Designing an antibody against a DUF1902 protein

The target is a DUF1902 domain-containing protein from Sphingomonadaceae. The site is largely helical, with adjoining loops and a little strand, and mixes charged and hydrophobic side chains. All structures and binding outcomes here are computed estimates, and none has been measured.

Target sequence: MAAFRICFFNEIPDSTGHDHHCCQRSIEILEAADVEEAIALAIREFEELEKIARWDLHAHTYECAPLDMDI

The binder is an antibody Fv, numbered sequentially along each chain. Its starting heavy and light sequences are: VH: QVQLKQSGAELVRPGASVKLSCKASGYTFTINDMNWLKKRPGQGLEWIARIFLLNGRVYYNENFKDKATLTAEKSSSNVYMQLSSLTSEDSAVYFCAREPFYGGGGSTYYLDVWGTGTTVTVSS VL: DIVMTQSQKFMSTSGGDRVSITCKTSQNVEQFLAWFQQKPGQSPKLLIYSASKRNTGVSDRFTGSGSGTEFIFTISYAQSEDLADYFCHQYVQNHETFGAGTKLELK

Structure prediction before any mutation:
Amino acid sequence: MAAFRICFFNEIPDSTGHDHHCCQRSIEILEAADVEEAIALAIREFEELEKIARWDLHAHTYECAPLDMDI
Amino acid sequence: QVQLKQSGAELVRPGASVKLSCKASGYTFTINDMNWLKKRPGQGLEWIARIFLLNGRVYYNENFKDKATLTAEKSSSNVYMQLSSLTSEDSAVYFCAREPFYGGGGSTYYLDVWGTGTTVTVSS
Amino acid sequence: DIVMTQSQKFMSTSGGDRVSITCKTSQNVEQFLAWFQQKPGQSPKLLIYSASKRNTGVSDRFTGSGSGTEFIFTISYAQSEDLADYFCHQYVQNHETFGAGTKLELK
Repeated sequence: MAAFRICFFNEIPDSTGHDHHCCQRSIEILEAADVEEAIALAIREFEELEKIARWDLHAHTYECAPLDMDI
Repeated sequence: QVQLKQSGAELVRPGASVKLSCKASGYTFTINDMNWLKKRPGQGLEWIARIFLLNGRVYYNENFKDKATLTAEKSSSNVYMQLSSLTSEDSAVYFCAREPFYGGGGSTYYLDVWGTGTTVTVSS
Repeated sequence: DIVMTQSQKFMSTSGGDRVSITCKTSQNVEQFLAWFQQKPGQSPKLLIYSASKRNTGVSDRFTGSGSGTEFIFTISYAQSEDLADYFCHQYVQNHETFGAGTKLELK
């Protein structure tokens, strides 16, 4: 089991028309067998927290990284 | 090969219960949602319920919450649907169908692989 | 519940012609709309998802278009193997719903 952080991003244009890759919400999954399990859990948590049925109505993309818990 | 194999046809009496099975193979069973659907002749498909296998959460169609119960057995890659208090209106073909999961992003909530179907006939 | 209306219950083809089937939705479903083919005694087969994307292995004779509340499914060159029921499906919300279907028949 490993820990992961999943960030859900939107692309937000600034006043000059350049897009910014903005984290809408970060979700930590503390125990998952692999990255795929962590992403699946995080998607459902994102939907529950945002009170939505489909994550990609409310975010462009997500990114998953291992979460370093201890030394 | 991704496959969903369903249990065989059921002939049952009114008032009885039946438990239908759907066995998954060829993919990682637990990260995909599994759905059950009802098809009667001359009618459109009806969505019954969905189970998220990682945490066991089930979402029911309100019209079926007192009729259907979904369970899963992760070790055997089986999903089950029990139908209770059967009437002639429950006579139908029942399908299981999965939602895909791909770790590359994008929406994956559509039903890409369907089971073979189980015919339930309720007769006196 | 989101009502899915396929106004054409039956469509006829002589073979080789273009067939278009419509689906109207009672609420905005964005692009979360799928099209299925079902032949007698068989399971439904996914043809189109996200309104216009073909599923793996699906012939480019099958196309989908539209968004929001009005969608069109087209067979560009109908063949005898295309005789089946065709239905739309919305998956924008947890309670998913289906059109009643359009049966494609020989004229």

Each variant is compared with the baseline, the best design so far.

The starting design has no reliable pose, so its contacts are unknown. Which way do heavy Asp33Asn, in CDR-H1, and heavy Arg57Lys, in CDR-H2, shift affinity? Upward, by prediction, and both swaps enter the baseline. Lys57 forms a salt bridge with target Glu48, while Asn33 grazes target Arg44. Shedding a negative charge may suit this acid-rich site, though the swaps arrive together.

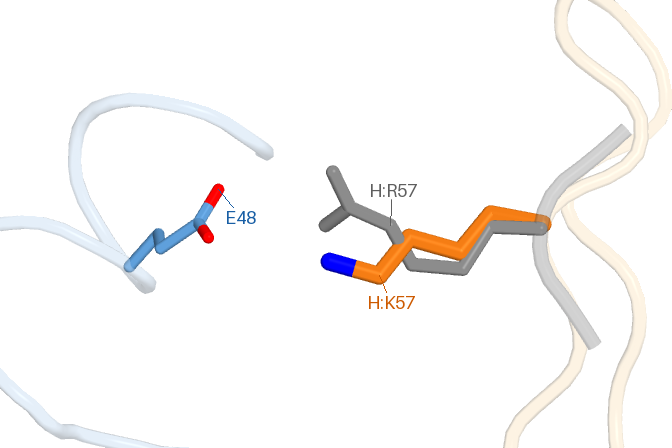
Heavy Arg57Lys beside target Glu48, with the old side chain gray, the new one orange and target residues blue. Dashes in these pictures mark polar contacts in a single prediction; the discussion ignores those that don't recur across predictions.

Heavy Ile31, in CDR-H1, rests against target Glu36, Glu37 and Ala40. Is Ile31Asn enhancing, neutral or detrimental? Strongly detrimental to predicted affinity. No dependable pose remains, probably because a polar amide cannot replace isoleucine's hydrophobic fit against the helix.

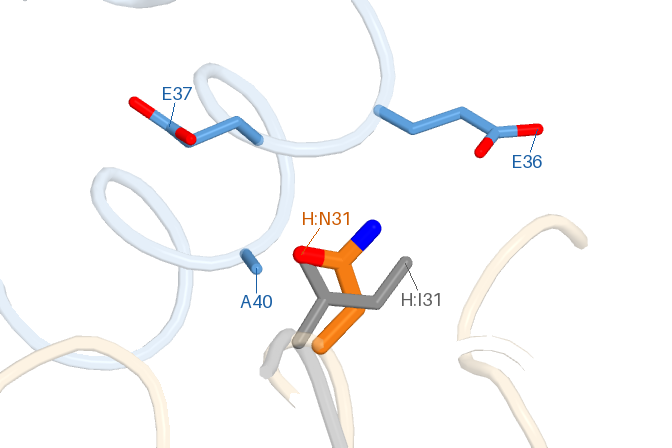
Heavy Ile31Asn with target Glu36, Glu37 and Ala40.

Heavy Leu54, in CDR-H2, lies against target Glu37 and Leu41. In CDR-H3, Tyr102 brushes target Tyr62 and Gly106 brushes target Trp55. How do heavy Leu54Arg, Tyr102Leu and Gly106Glu rate together? Very harmful to modelled binding, and the pose becomes uncertain. A charge at a hydrophobic contact or a stiffer loop could be responsible, but the effects cannot be separated.

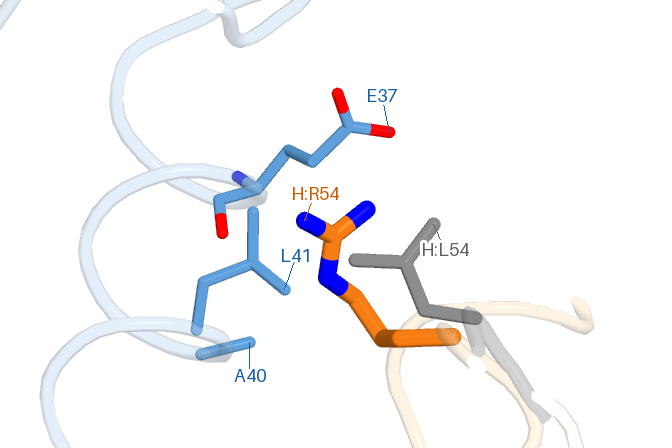
Heavy Leu54Arg overlaid on the baseline pose, with target Glu37, Ala40 and Leu41.

Heavy Phe52, in CDR-H2, contacts target Ala40, Leu41 and Arg44, while light Phe32, in CDR-L1, contacts target Arg54, Asp56 and Leu57. Is the effect of heavy Phe52Trp with light Phe32Leu positive, negative or null? Sharply negative for predicted affinity, with no settled pose. Tryptophan may crowd the helix, or leucine may cover too little of the ring's former surface.

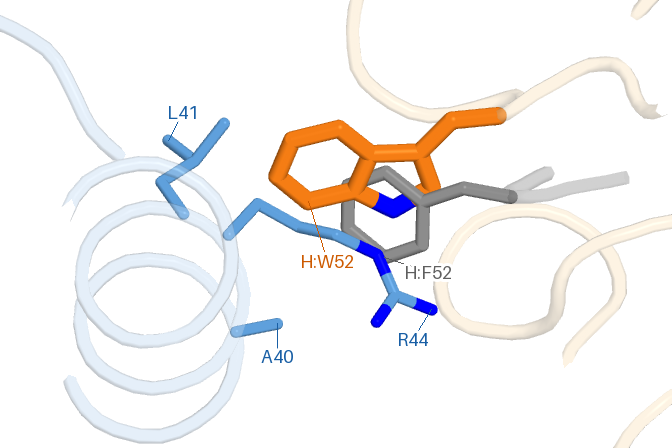
Heavy Phe52Trp with target Ala40, Leu41 and Arg44.

In CDR-H3, heavy Phe101 sits against target Glu36, Ile39 and Ala40. Heavy Tyr109 contacts target Glu47, Arg54 and Trp55, hydrogen bonding to Glu47 and the Trp55 backbone. Do heavy Phe101Met and Tyr109Val, with Leu54Glu at the contact with target Glu37 and Leu41, disrupt association? Yes, severely, the prediction says, and no trustworthy pose emerges. Two rings disappear, valine cannot make tyrosine's side-chain hydrogen bonds, and a new charge arrives. Any of these might matter.

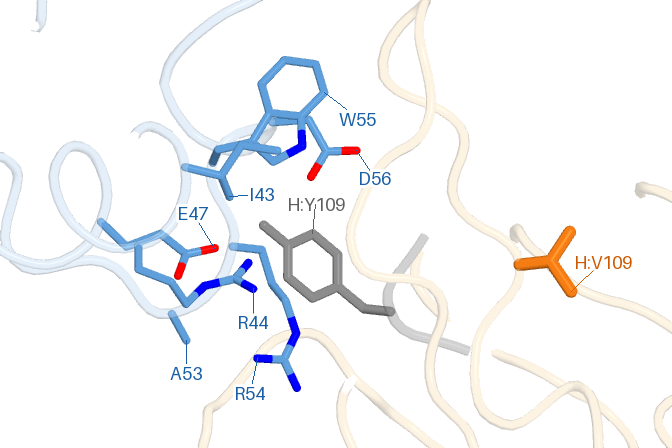
Heavy Tyr109Val overlaid on the baseline pose, with target residues including Glu47, Arg54 and Trp55.

Heavy Arg50, in CDR-H2, sits near target Arg54, another positive charge. Does Arg50Leu leave the target bound more firmly? No, far less firmly in the model, which loses its clear pose. The contacts do not explain this, since removing repulsion ought to help. Arg50 may support the binder's own loops.

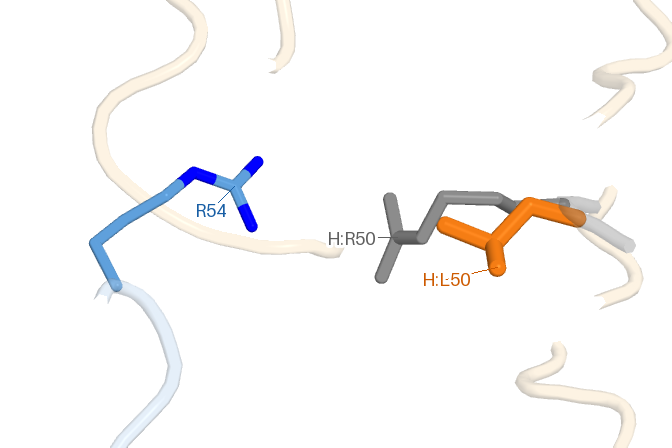
Heavy Arg50Leu near target Arg54.

Heavy Phe101 meets the target helix around Ile39, and heavy Tyr109 bonds to target Glu47 and Trp55. Where do Phe101Asp and Tyr109Ile send affinity? Steeply downward, by prediction, leaving the pose unresolved. Aspartate would bring a like charge near target Glu36, and isoleucine lacks a hydroxyl. The two variants that remove these rings suggest that at least one matters, without showing which.

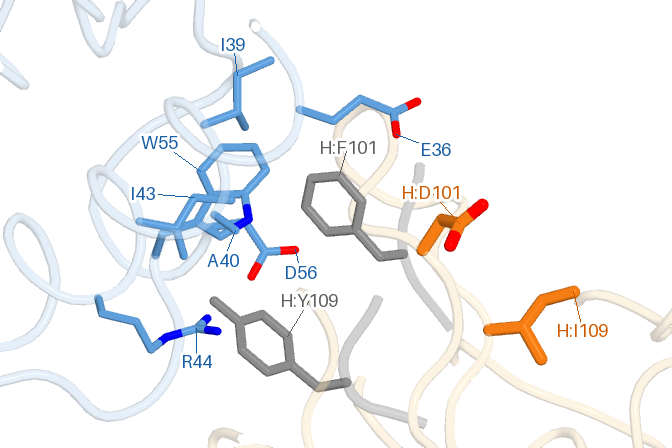
Heavy Phe101Asp and Tyr109Ile overlaid on the baseline pose, with target residues including Glu36, Ile39, Ala40 and Trp55.

Heavy Asn33 makes only glancing contact with target Arg44. How would you classify the reversal Asn33Asp? Detrimental to predicted binding. The pose is again unreliable even with heavy Lys57 present, so Asn33 contributes to the earlier gain. Its contact does not explain why, as aspartate might be expected to suit arginine. The site's surrounding acids may outweigh that attraction.

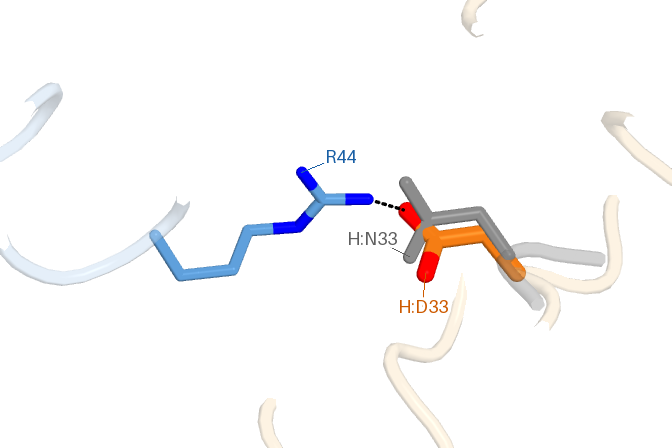
Heavy Asn33Asp near target Arg44.

Light Tyr91, in CDR-L3, makes a backbone hydrogen bond to target Arg54. How does Tyr91Phe rate? Beneficial to computed affinity, and it joins the baseline. Phe91 keeps the bond and adds contact with target Ala53. Heavy Phe101 reaches target Ile43, the heavy Gly103 backbone bonds to target Tyr62, and heavy Arg50 no longer lies close to target Arg54. Heavy Ser107 loses a bond to target Asp56, and light Val92 leaves target Leu57. Removing the hydroxyl seems to let the interface settle more favorably.

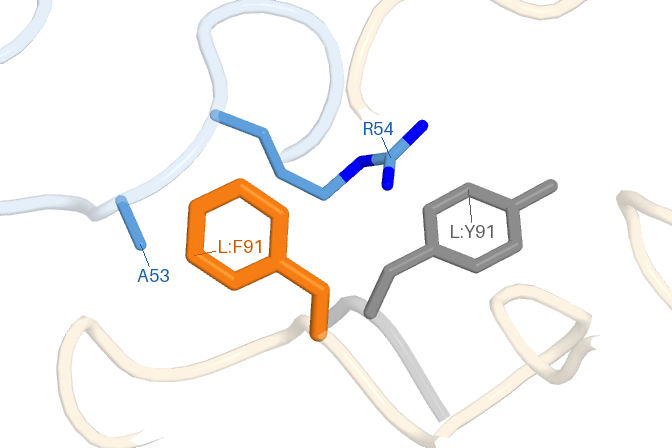
Light Tyr91Phe with target Ala53 and Arg54.

Heavy Leu54 lies against target Glu37 and Leu41. What is the effect of Leu54Glu alone? Strongly negative for predicted binding, with no convincing pose. Glutamate may repel Glu37, but arginine here also belonged to a much poorer variant, so lost hydrophobic contact is an explanation that fits both.

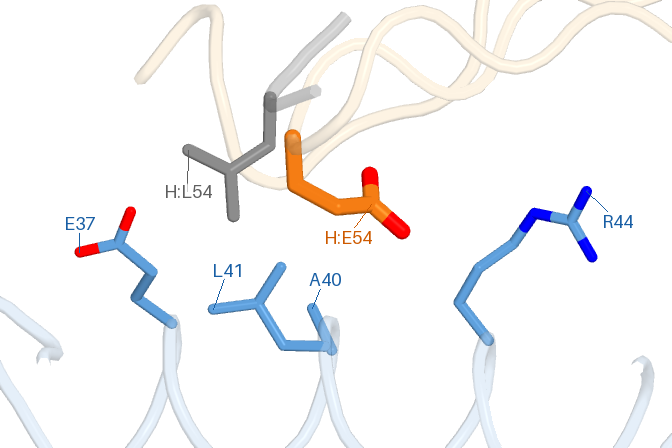
Heavy Leu54Glu with target Glu37, Ala40, Leu41 and Arg44.

Heavy Thr28, in CDR-H1, has no steady target contact. Does Thr28Arg disrupt association? No, it is predicted to promote it, and the baseline takes the swap. Arg28 forms salt bridges with target Asp34, Glu36 and Glu37. Its long reach and broad charged tip probably suit this acidic cluster.

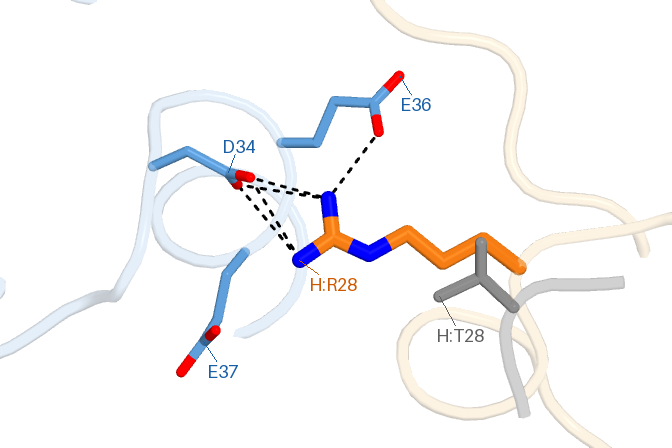
Heavy Thr28Arg with target Asp34, Glu36 and Glu37.

Heavy Arg28 now bridges that cluster, while heavy Tyr110, in CDR-H3, skims target Arg54. Do Arg28Lys and Tyr110Lys hold the target more firmly? No, the modelled hold is much weaker. Lys28 keeps target Asp34 and Glu36 but loses Glu37, and Lys110 makes no stable contact, although heavy Tyr109 gains a hydrogen bond to target Arg44. Either lysine's smaller charged tip at 28 or the missing ring at 110 could be the cause.

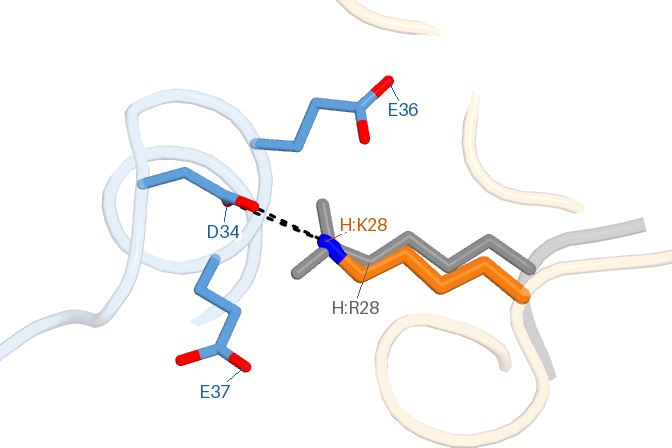
Heavy Arg28Lys with target Asp34, Glu36 and Glu37.

Heavy Gly104, in CDR-H3, bonds through its backbone to target Tyr62. Light Phe32 covers target Arg54, Asp56 and Leu57, and light Asn55, in CDR-L2, has no lasting contact. Which way do heavy Gly104Tyr, light Phe32Tyr and light Asn55Tyr move affinity? Upward, by prediction, and all three are carried forward. Tyr104 keeps the backbone bond and reaches target Val35 and Ile39, Tyr32 keeps the same partners, and Tyr55 stays unengaged. Heavy Phe52 gains contact with target Leu41, while the heavy Gly106 backbone bonds to target Tyr62 and heavy Ser107 to target Arg44. The added hydrophobic contact is a plausible reason, but no swap is isolated.

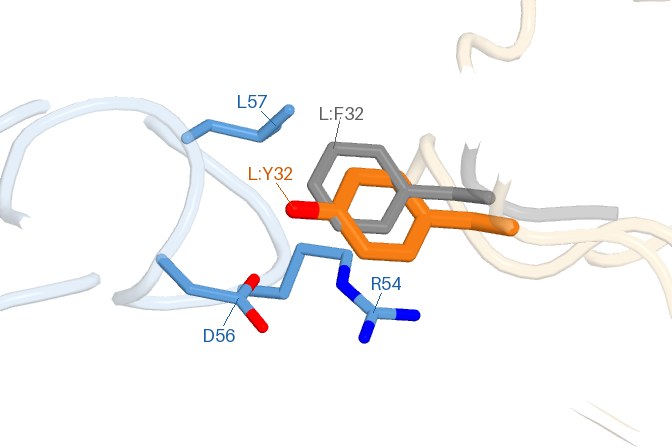
Light Phe32Tyr with target Arg54, Asp56 and Leu57.

Heavy Ser107, in CDR-H3, hydrogen bonds to target Arg44. Is Ser107Ala enhancing, neutral or detrimental? About neutral for predicted affinity, so the baseline keeps serine. Ala107 and heavy Phe101 now touch target Ile43, and heavy Glu99 forms a salt bridge with target Arg44, which may offset the lost bond.

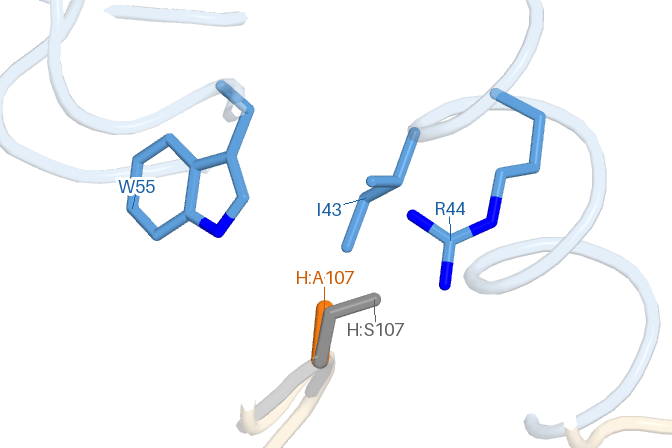
Heavy Ser107Ala with target Ile43, Arg44 and Trp55.

Light Gln31, in CDR-L1, has no persistent contact. In CDR-L3, Phe91 makes a backbone bond to target Arg54 and Gln93 grazes target Ala53. How do light Gln31Glu, Phe91Tyr and Gln93Thr rate? Very harmful to computed binding. Glu31 remains unengaged, and Tyr91 and Thr93 both make backbone bonds with target Arg54. Light Glu30 reaches target Leu57 and heavy Gly103 bonds to target Tyr62, but heavy Tyr104 leaves target Val35 and Ile39, and heavy Arg50 again nears target Arg54. This fits the earlier preference for Phe91, though the other swaps may contribute.

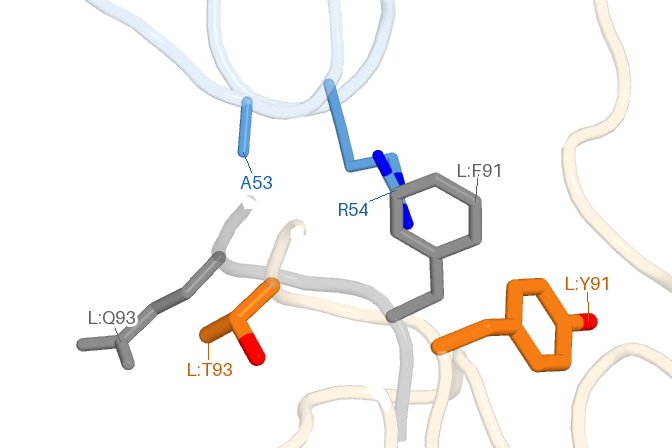
Light Phe91Tyr and Gln93Thr with target Ala53 and Arg54.

The best design overall carries heavy Thr28Arg, Asp33Asn, Arg57Lys and Gly104Tyr, with light Phe32Tyr, Asn55Tyr and Tyr91Phe. It has a confidently modelled interface and is predicted to bind far better than the start.

Its sequences are: VH: QVQLKQSGAELVRPGASVKLSCKASGYRFTINNMNWLKKRPGQGLEWIARIFLLNGKVYYNENFKDKATLTAEKSSSNVYMQLSSLTSEDSAVYFCAREPFYGYGGSTYYLDVWGTGTTVTVSS VL: DIVMTQSQKFMSTSGGDRVSITCKTSQNVEQYLAWFQQKPGQSPKLLIYSASKRYTGVSDRFTGSGSGTEFIFTISYAQSEDLADYFCHQFVQNHETFGAGTKLELK

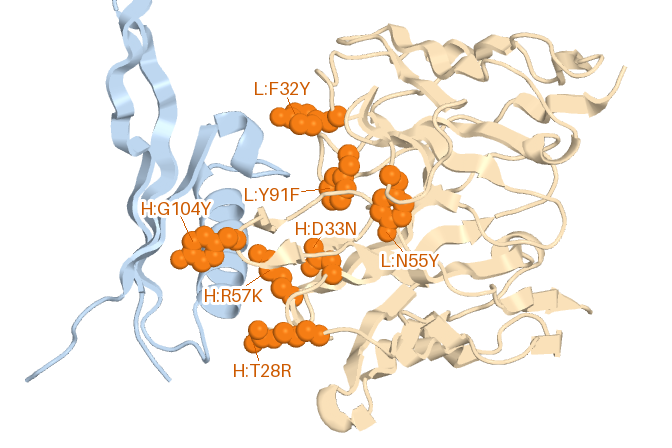
The final complex, with the target pale blue, the binder pale orange and side chains that differ from the start as orange spheres.

The predictions favor hydrophobic cover over the target helix, with positive charges at either end. Heavy Arg28 meets target Asp34, Glu36 and Glu37, and heavy Lys57 meets target Glu48. Between them, heavy Ile31 and Leu54 supply aliphatic contact, and the rings of heavy Phe52, Phe101 and Tyr104 cover target Val35, Ile39, Ala40 and Leu41. Heavy Tyr109 adds a ring and hydrogen bonds around target Arg44, Glu47 and Trp55, while light Tyr32 and Phe91 engage the region of target Arg54. Support for the rings other than Phe91 comes only from contacts and combined swaps.

Heavy 107 tolerates serine or alanine. The predictions argue against asparagine at heavy 31, acids at heavy 33 and 54, leucine in place of heavy Arg50, a hydroxyl on the light 91 ring, and removing the heavy 101 and 109 rings together.